Biochemist: How does a small protein grip a site made mostly of loops and crowded with positively charged arginines? Our target is an FHA domain-containing protein from Thermogemmatispora sp., possibly just one domain of it.

The target sequence: MHEQSTLIEAPAITEKAPSRQVPAQLVHLTTGEIFPLSRPEMIIGRRDPIRNLYPDISLADKMVGRRHACIRNRQGTFTIEDLHSRNRTRLNGNFLPPGQERSLKHGDILRFGNIEMRFELINGHQPSAQKKE

The starting 65-residue minibinder: QYPEYADDEFRDLLEGGTEAEAREYLRDAMKNARRNLAQNATEADRRDFAESDRLIEEAILRRFQ

This is the structural model for those sequences.
């Protein structure tokens, strides 16, 4: 049994890879790398040190644009937008229309070029739209 | 006016690159579109990729012709 083992396996004394201070994260499905969604707007892309361009989430893949997509936290409701990337962004297997925001749900699978990532809400975070039904 | 369907890398090529570099970008974009459209693509997806490629080529022609 591997509870939370899909999150980074810290090699140190503790394995609390996901911080309980952040409301959500992306998990790289091939490498297991975890990217906390700690800011209201997070740019996903490929870094370009020559042009001094560093996205908030840096993916090392030629099929990922320098500014590929953006995830926004709108008071606890997360959205994804493809920033007119060359290879586009897929949400659960379907292409997103570029420039249009779509809501994200826990467990959604995003694909940026050739890289697949899972969106996860972190337990203990209370988005503003958490009101029960 | 360069189209919103082009990423910032293409805009950099139009501003400071050569026509040859811009045409290589277009060839790569067309190849990538074919690969992407071979997998779970709708008719709207096909139109979106084709329109993007067309606008890229138009921007190249406008910039370098």
């Amino acid at each position: 049994m591997h509870e939370q083992s899909t999150l980074i396996e810290a090699p140190a004394i503790t394995e609390k890879a996901p911080s309980r201070q952040v409301p959500a994260q992306l998990v790289h499905l091939t490498t297991g790398e975890i990217f906390p969604l700690s800011r209201p707007e997070m740019i996903i892309g490929r870094r370009d040190p020559i042009r001094n361009l560093y996205p908030d989430i840096s993916l090392a893949d030629k099929m990922v644009g320098r500014r590929h997509a953006c995830i926004r936290n709108r008071q606890g409701t997360f959205t994804i937008e493809d920033l007119h990337s060359r290879n586009r962004t897929r949400l659960n297997g379907n292409f997103l229309p570029p420039g249009q925001e779509r809501s994200l749900k826990h467990g959604d699978i995003l694909r940026f070029g050739n890289i697949e990532m899972r969106f996860e809400l972190i337990n203990g975070h209370q988005p503003s739209a958490q009101k029960k039904e | 006016q360069y189209p919103e369907y082009a990423d910032d890398e293409f805009r950099d090529l139009l501003e400071g690159g050569t026509e040859a570099e811009a045409r290589e970008y277009l060839r790569d974009a067309m190849k990538n579109a074919r690969r992407n459209l071979a997998q779970n693509a709708t008719e709207a997806d096909r139109r979106d990729f084709a329109e993007s490629d067309r606008l890229i080529e138009e921007a190249i022609l406008r910039r370098f012709q």

Structural biologist: Every structure and outcome here reflects a computed prediction rather than an experiment. Initially, acids on the binder's first helix meet target Arg46, Arg51 and Arg66. The second helix lies along target Arg86 and Asn87, and the third against target Arg88 and Phe95.

Biochemist: The first trial makes Tyr5Ser in the opening loop and Glu9Trp in the first helix. What happens?

Structural biologist: It ranks lower, so the starting design remains the current lead. Tyr5 only grazes target His84, while Glu9 forms a salt bridge with target Arg46 and rests against Arg66. Losing that charge may matter, but the variant cannot be placed reliably, so its contacts are unknown.

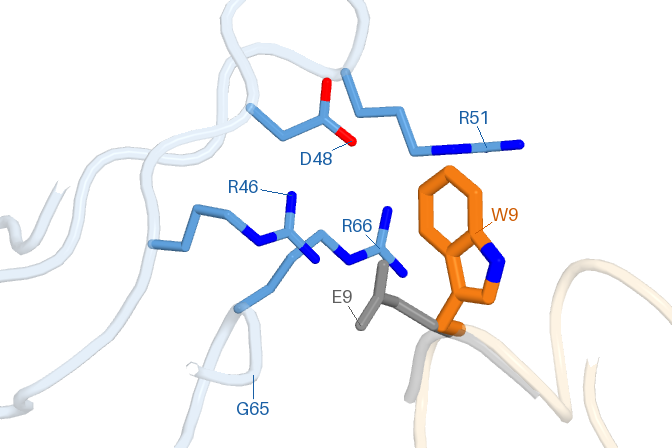
Glu9Trp overlaid on the earlier pose, with the old side chain gray, the new one orange, and target residues including Arg46 and Arg66 blue. Only one of the repeated predictions is pictured each time, with dashes for its possible hydrogen bonds; the text follows the consensus of the predictions, so the two can differ.

Biochemist: What about Arg35Ile in the second helix with Ser52Arg in the third?

Structural biologist: The modelled interface improves, and both carry forward. Ser52 only brushes target Arg88, whereas the longer arginine hydrogen-bonds to the backbone of target Arg86, a plausible gain. Position 35 has no stable contact either way, and binder Asn32 leaves target Asn87.

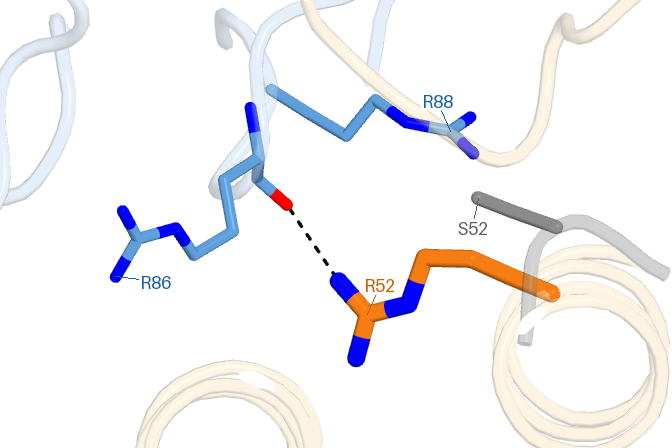
Ser52Arg beside target Arg86 and Arg88.

Biochemist: And Glu4Gln and Asp7Met in the opening loop, plus Asp28Glu in the second helix?

Structural biologist: That ranks lower. Position 4 skims target His84 before and after, Met7 loses the aspartate's faint contacts with target His84 and Arg86, and Glu28 just reaches that arginine. Such marginal contacts explain little.

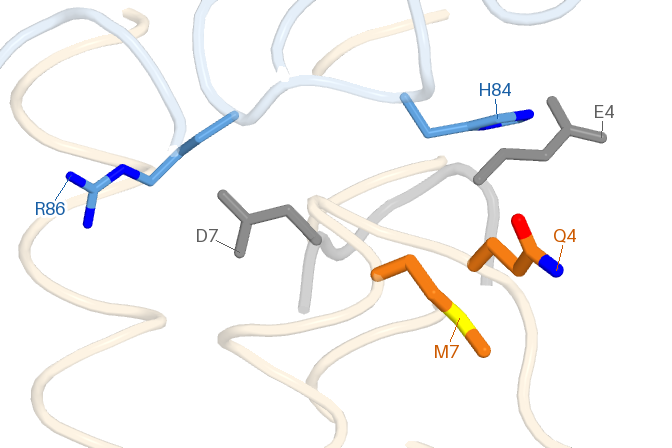
Asp7Met and Glu4Gln near target His84 and Arg86.

Biochemist: How do Asp8Glu in the first helix and Asn40Asp, in the loop after the second, fare?

Structural biologist: The modelled interface deteriorates sharply. Glu8 keeps the charge but loses the salt bridge to target Arg66, suggesting that length matters. Asp40 loses the hydrogen bond to target Gly93's backbone, perhaps because a carboxylate cannot donate one as an amide can.

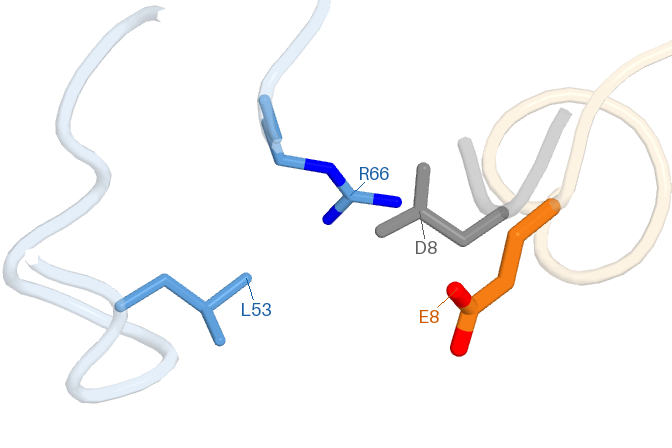
Asp8Glu with target Leu53 and Arg66.

Biochemist: Suppose those substitutions are Asp8Ala and Asn40Tyr instead?

Structural biologist: This pair also ranks far lower. Alanine cannot form a salt bridge with target Arg66, and Tyr40 trades the bond to target Gly93 for one from its own backbone to target Arg90.

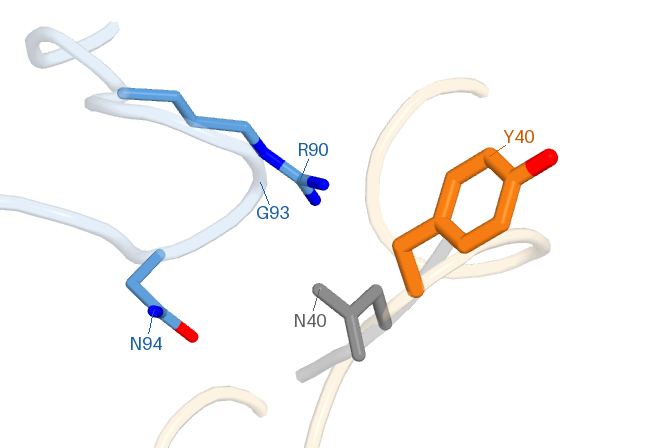
Asn40Tyr among target Arg90, Gly93 and Asn94.

Biochemist: What comes of Asn32Asp in the second helix and Gln39Asn in the following loop?

Structural biologist: The design ranks higher and becomes the current lead. Asp32 still rests on target Met63 and adds a salt bridge to Arg86. The shorter Asn39 keeps its backbone bond to target Arg90 but loses the hydrogen bond to Arg111. Among other shifts, binder Asn36 gains a hydrogen bond to target Asn87. The new charge pair may outweigh the losses.

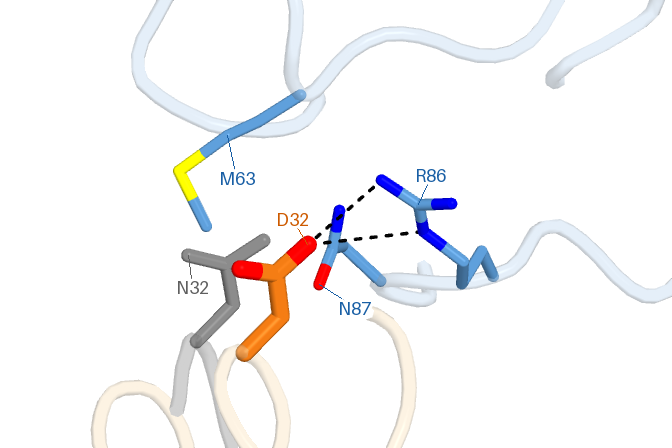
Asn32Asp with target Met63, Arg86 and Asn87.

Biochemist: And Glu9Asp together with the reversal Asp32Asn?

Structural biologist: The ranking falls. Asp9 pairs with target Arg46 and Arg66, but binder Asp8 loses its own bridge to the latter, and neutral Asn32 gives up the one to target Arg86. Either loss could contribute.

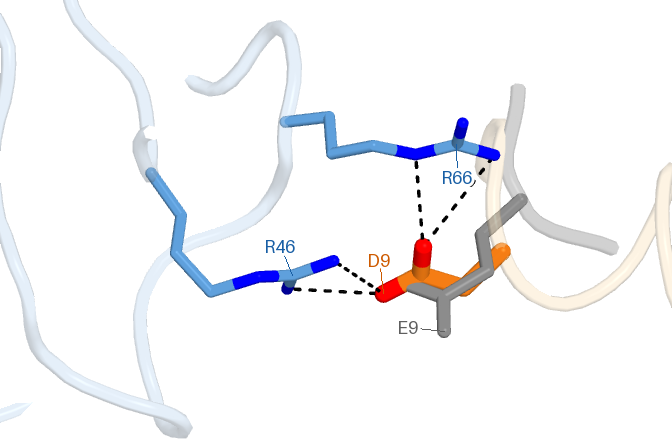
Glu9Asp beside target Arg46 and Arg66.

Biochemist: What do Asp32Val and Asn36Thr do in the second helix?

Structural biologist: They rank far below the current lead. Val32 retains target Met63 without the Arg86 salt bridge. Thr36 retains target Phe95 but loses hydrogen bonds to Asn87 and Arg90, and binder Asn39 and Asn40 lose theirs too. Two beta-branched residues, generally awkward in helices, may unsettle this stretch.

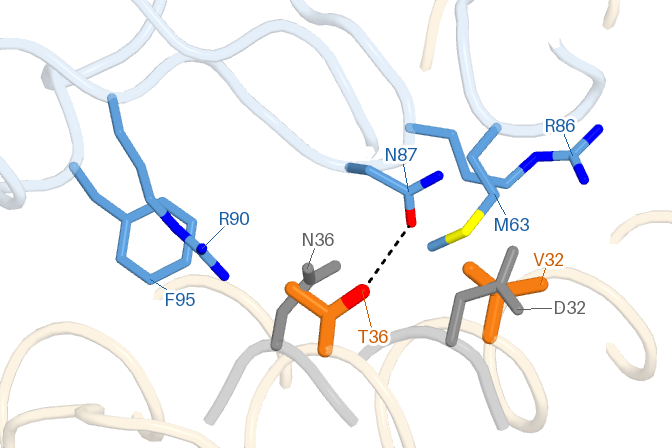
Asn36Thr and Asp32Val with target Met63, Arg86, Asn87, Arg90 and Phe95.

Biochemist: Take Leu26Phe and Asn36Met in the second helix, with Asp53Asn in the third. What then?

Structural biologist: The modelled interface improves, and all three stay. Met36 gives up the asparagine's hydrogen bond to target Asn87 and its contact with Phe95. It nestles against target Met63, Asn87 and Gly113, keeping its backbone bond to Arg90. Binder Asp32 now hydrogen-bonds to target Asn87, and binder Ile35 meets target Met63. Positions 26 and 53 have no lasting contacts, so methionine's flexible, nonpolar reach is the likeliest explanation, though it isn't isolated.

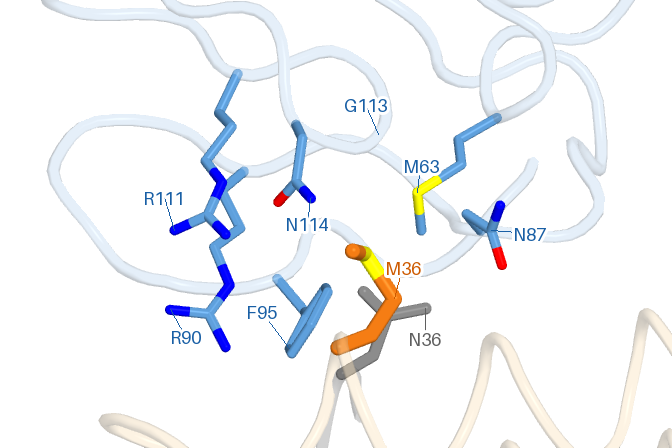
Asn36Met among target residues including Met63, Asn87, Arg90 and Gly113.

Biochemist: How about Asp8Pro, with Asp48Asn in the third helix?

Structural biologist: That trial ranks much lower. Asp8 holds target Arg66 through packing, a salt bridge and a backbone hydrogen bond. Proline, lacking both charge and a backbone NH, keeps none of these. Asn48 also reduces a salt bridge with target Arg88 to a hydrogen bond.

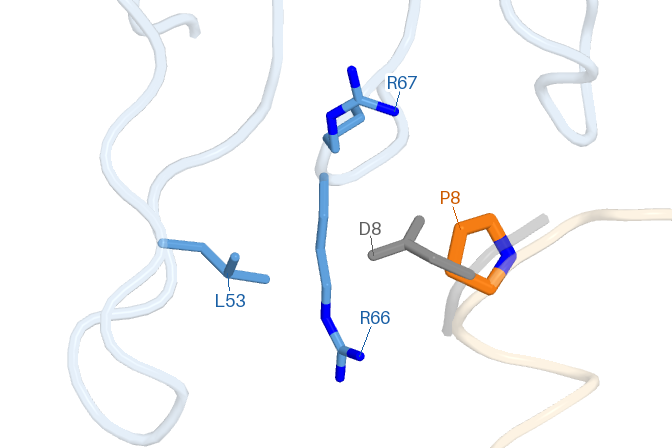
Asp8Pro near target Leu53, Arg66 and Arg67.

Biochemist: And Asp7Leu with Arg52His?

Structural biologist: The modelled interface deteriorates. Leu7 settles against target Arg86, which the aspartate only grazes. His52 still touches that residue and avoids the like charge near target Arg88, but loses the hydrogen bond to Arg86's backbone. That bond may be worth some repulsion.

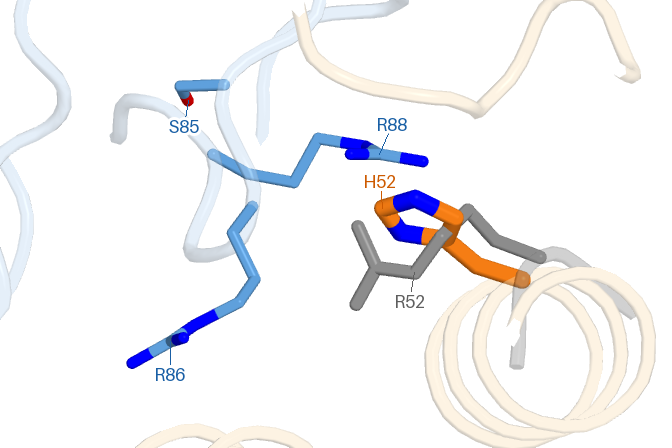
Arg52His beside target Ser85, Arg86 and Arg88.

Biochemist: Where does the combination of Asp32Asn, Asn40Asp and Asp48Glu land?

Structural biologist: Below the current lead. Glu48 preserves the bridge to target Arg88, so suspicion falls on the others. Asn32 loses the salt bridge to target Arg86 and the hydrogen bond to Asn87, while Asp40 lets go of target Gly93.

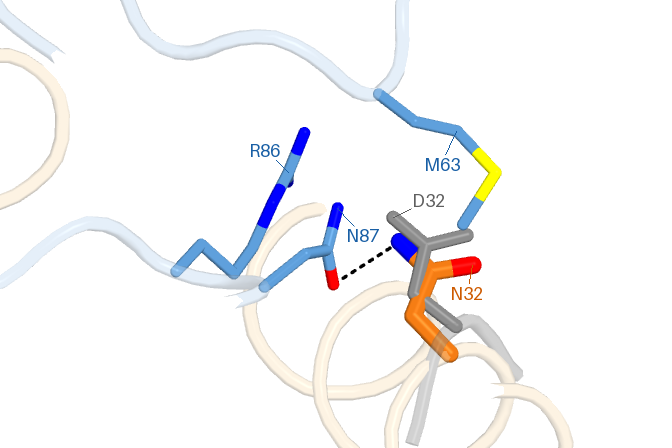
Asp32Asn with target Met63, Arg86 and Asn87.

Biochemist: What about Asp12Glu in the first helix, alongside Ile35Gln and Asp48Phe?

Structural biologist: Together they rank lower. Glu12 keeps salt bridges to target Arg51 and Arg66 but no longer lies snugly against the former, and Gln35 still meets target Met63. Phe48 leans on target Arg88 and Pro98, which may not compensate for its lost salt bridge.

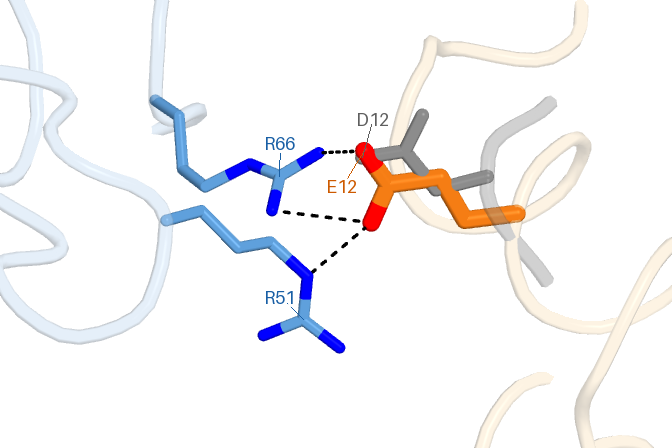
Asp12Glu beside target Arg51 and Arg66.

Biochemist: And Ala6Lys in the opening loop with Phe49Leu in the third helix?

Structural biologist: The modelled interface deteriorates greatly. Lys6 makes fuller contact with target His84. But Phe49 spans target Asn87, Arg88 and Phe95, whereas leucine reaches only Phe95, and binder Asn39 loses its bond to target Arg90. The broad ring seems to suit this surface.

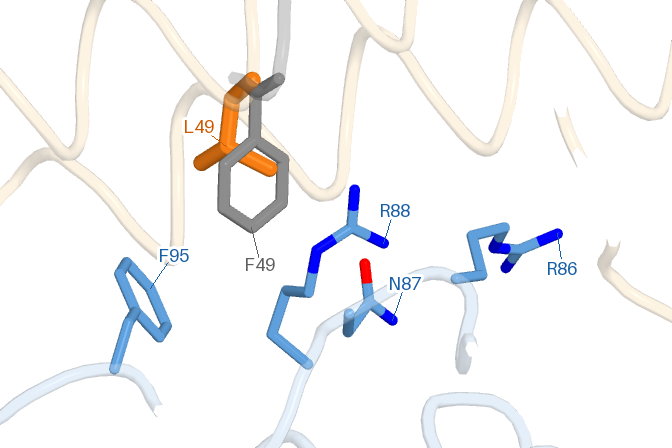
Phe49Leu with target Arg86, Asn87, Arg88 and Phe95.

Biochemist: What follows from Tyr25His in the second helix, plus Ile35Lys and Asn40Gln?

Structural biologist: A lower ranking. His25 and Lys35 maintain contact with target Arg86 and Met63, respectively. Gln40 keeps an amide yet loses the bond to target Gly93, so the extra length may misplace it.

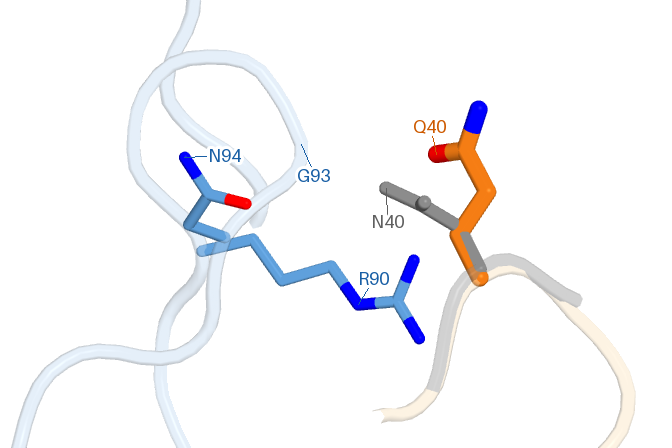
Asn40Gln near target Arg90, Gly93 and Asn94.

Biochemist: How do Glu4Leu, Asn40Ile and Phe49Ile compare?

Structural biologist: They rank far lower. Leu4 touches target His84 without the current lead's backbone hydrogen bond. Ile40 loses target Gly93 and bonds through its backbone to target Arg90, as binder Asn39 ceases to. Ile49 holds none of the ring's contacts.

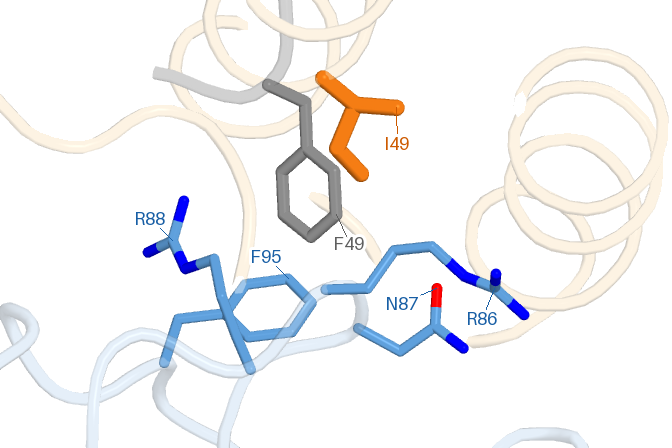
Phe49Ile with target Arg86, Asn87, Arg88 and Phe95.

Biochemist: Which design is best overall?

Structural biologist: The one carrying Leu26Phe, Asn32Asp, Arg35Ile, Asn36Met, Gln39Asn, Ser52Arg and Asp53Asn. It ranks far above the start, with a confidently predicted interface.

Its sequence: QYPEYADDEFRDLLEGGTEAEAREYFRDAMKDARIMLANNATEADRRDFAERNRLIEEAILRRFQ

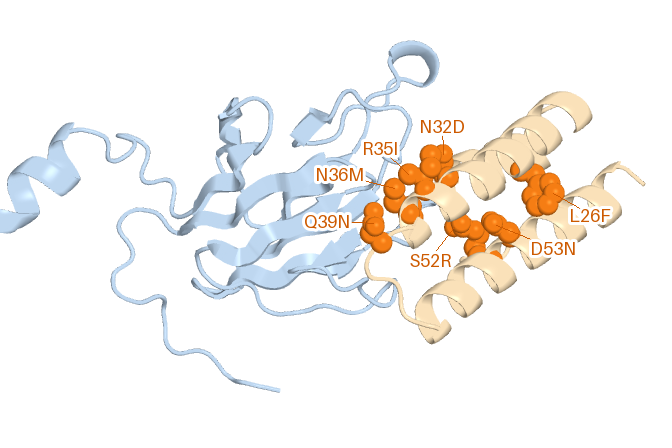
The whole final complex, target pale blue and binder pale orange, with side chains that differ from the start as orange spheres.

Biochemist: So what does this target want from a binder?

Structural biologist: The substitutions always come in groups, so individual preferences are inferences. The predictions favor well-placed acids: Asp8, Glu9 and Asp12 facing the target's Arg46, Arg51 and Arg66 cluster, Asp32 at target Arg86, and Asp48 at target Arg88. They also favor a flexible nonpolar Met36 beside target Met63, an aromatic Phe49 across target Arg88 and Phe95, and hydrogen-bond donors, Asn40 and Arg52, that reach the target's backbone.

They disfavor neutralizing those acids, putting beta-branched residues at binder positions 32 and 36 together, or replacing the ring at 49 with an aliphatic chain. Even conservative substitutions at binder positions 8 and 40 lose predicted bonds, so side-chain length appears to matter alongside charge.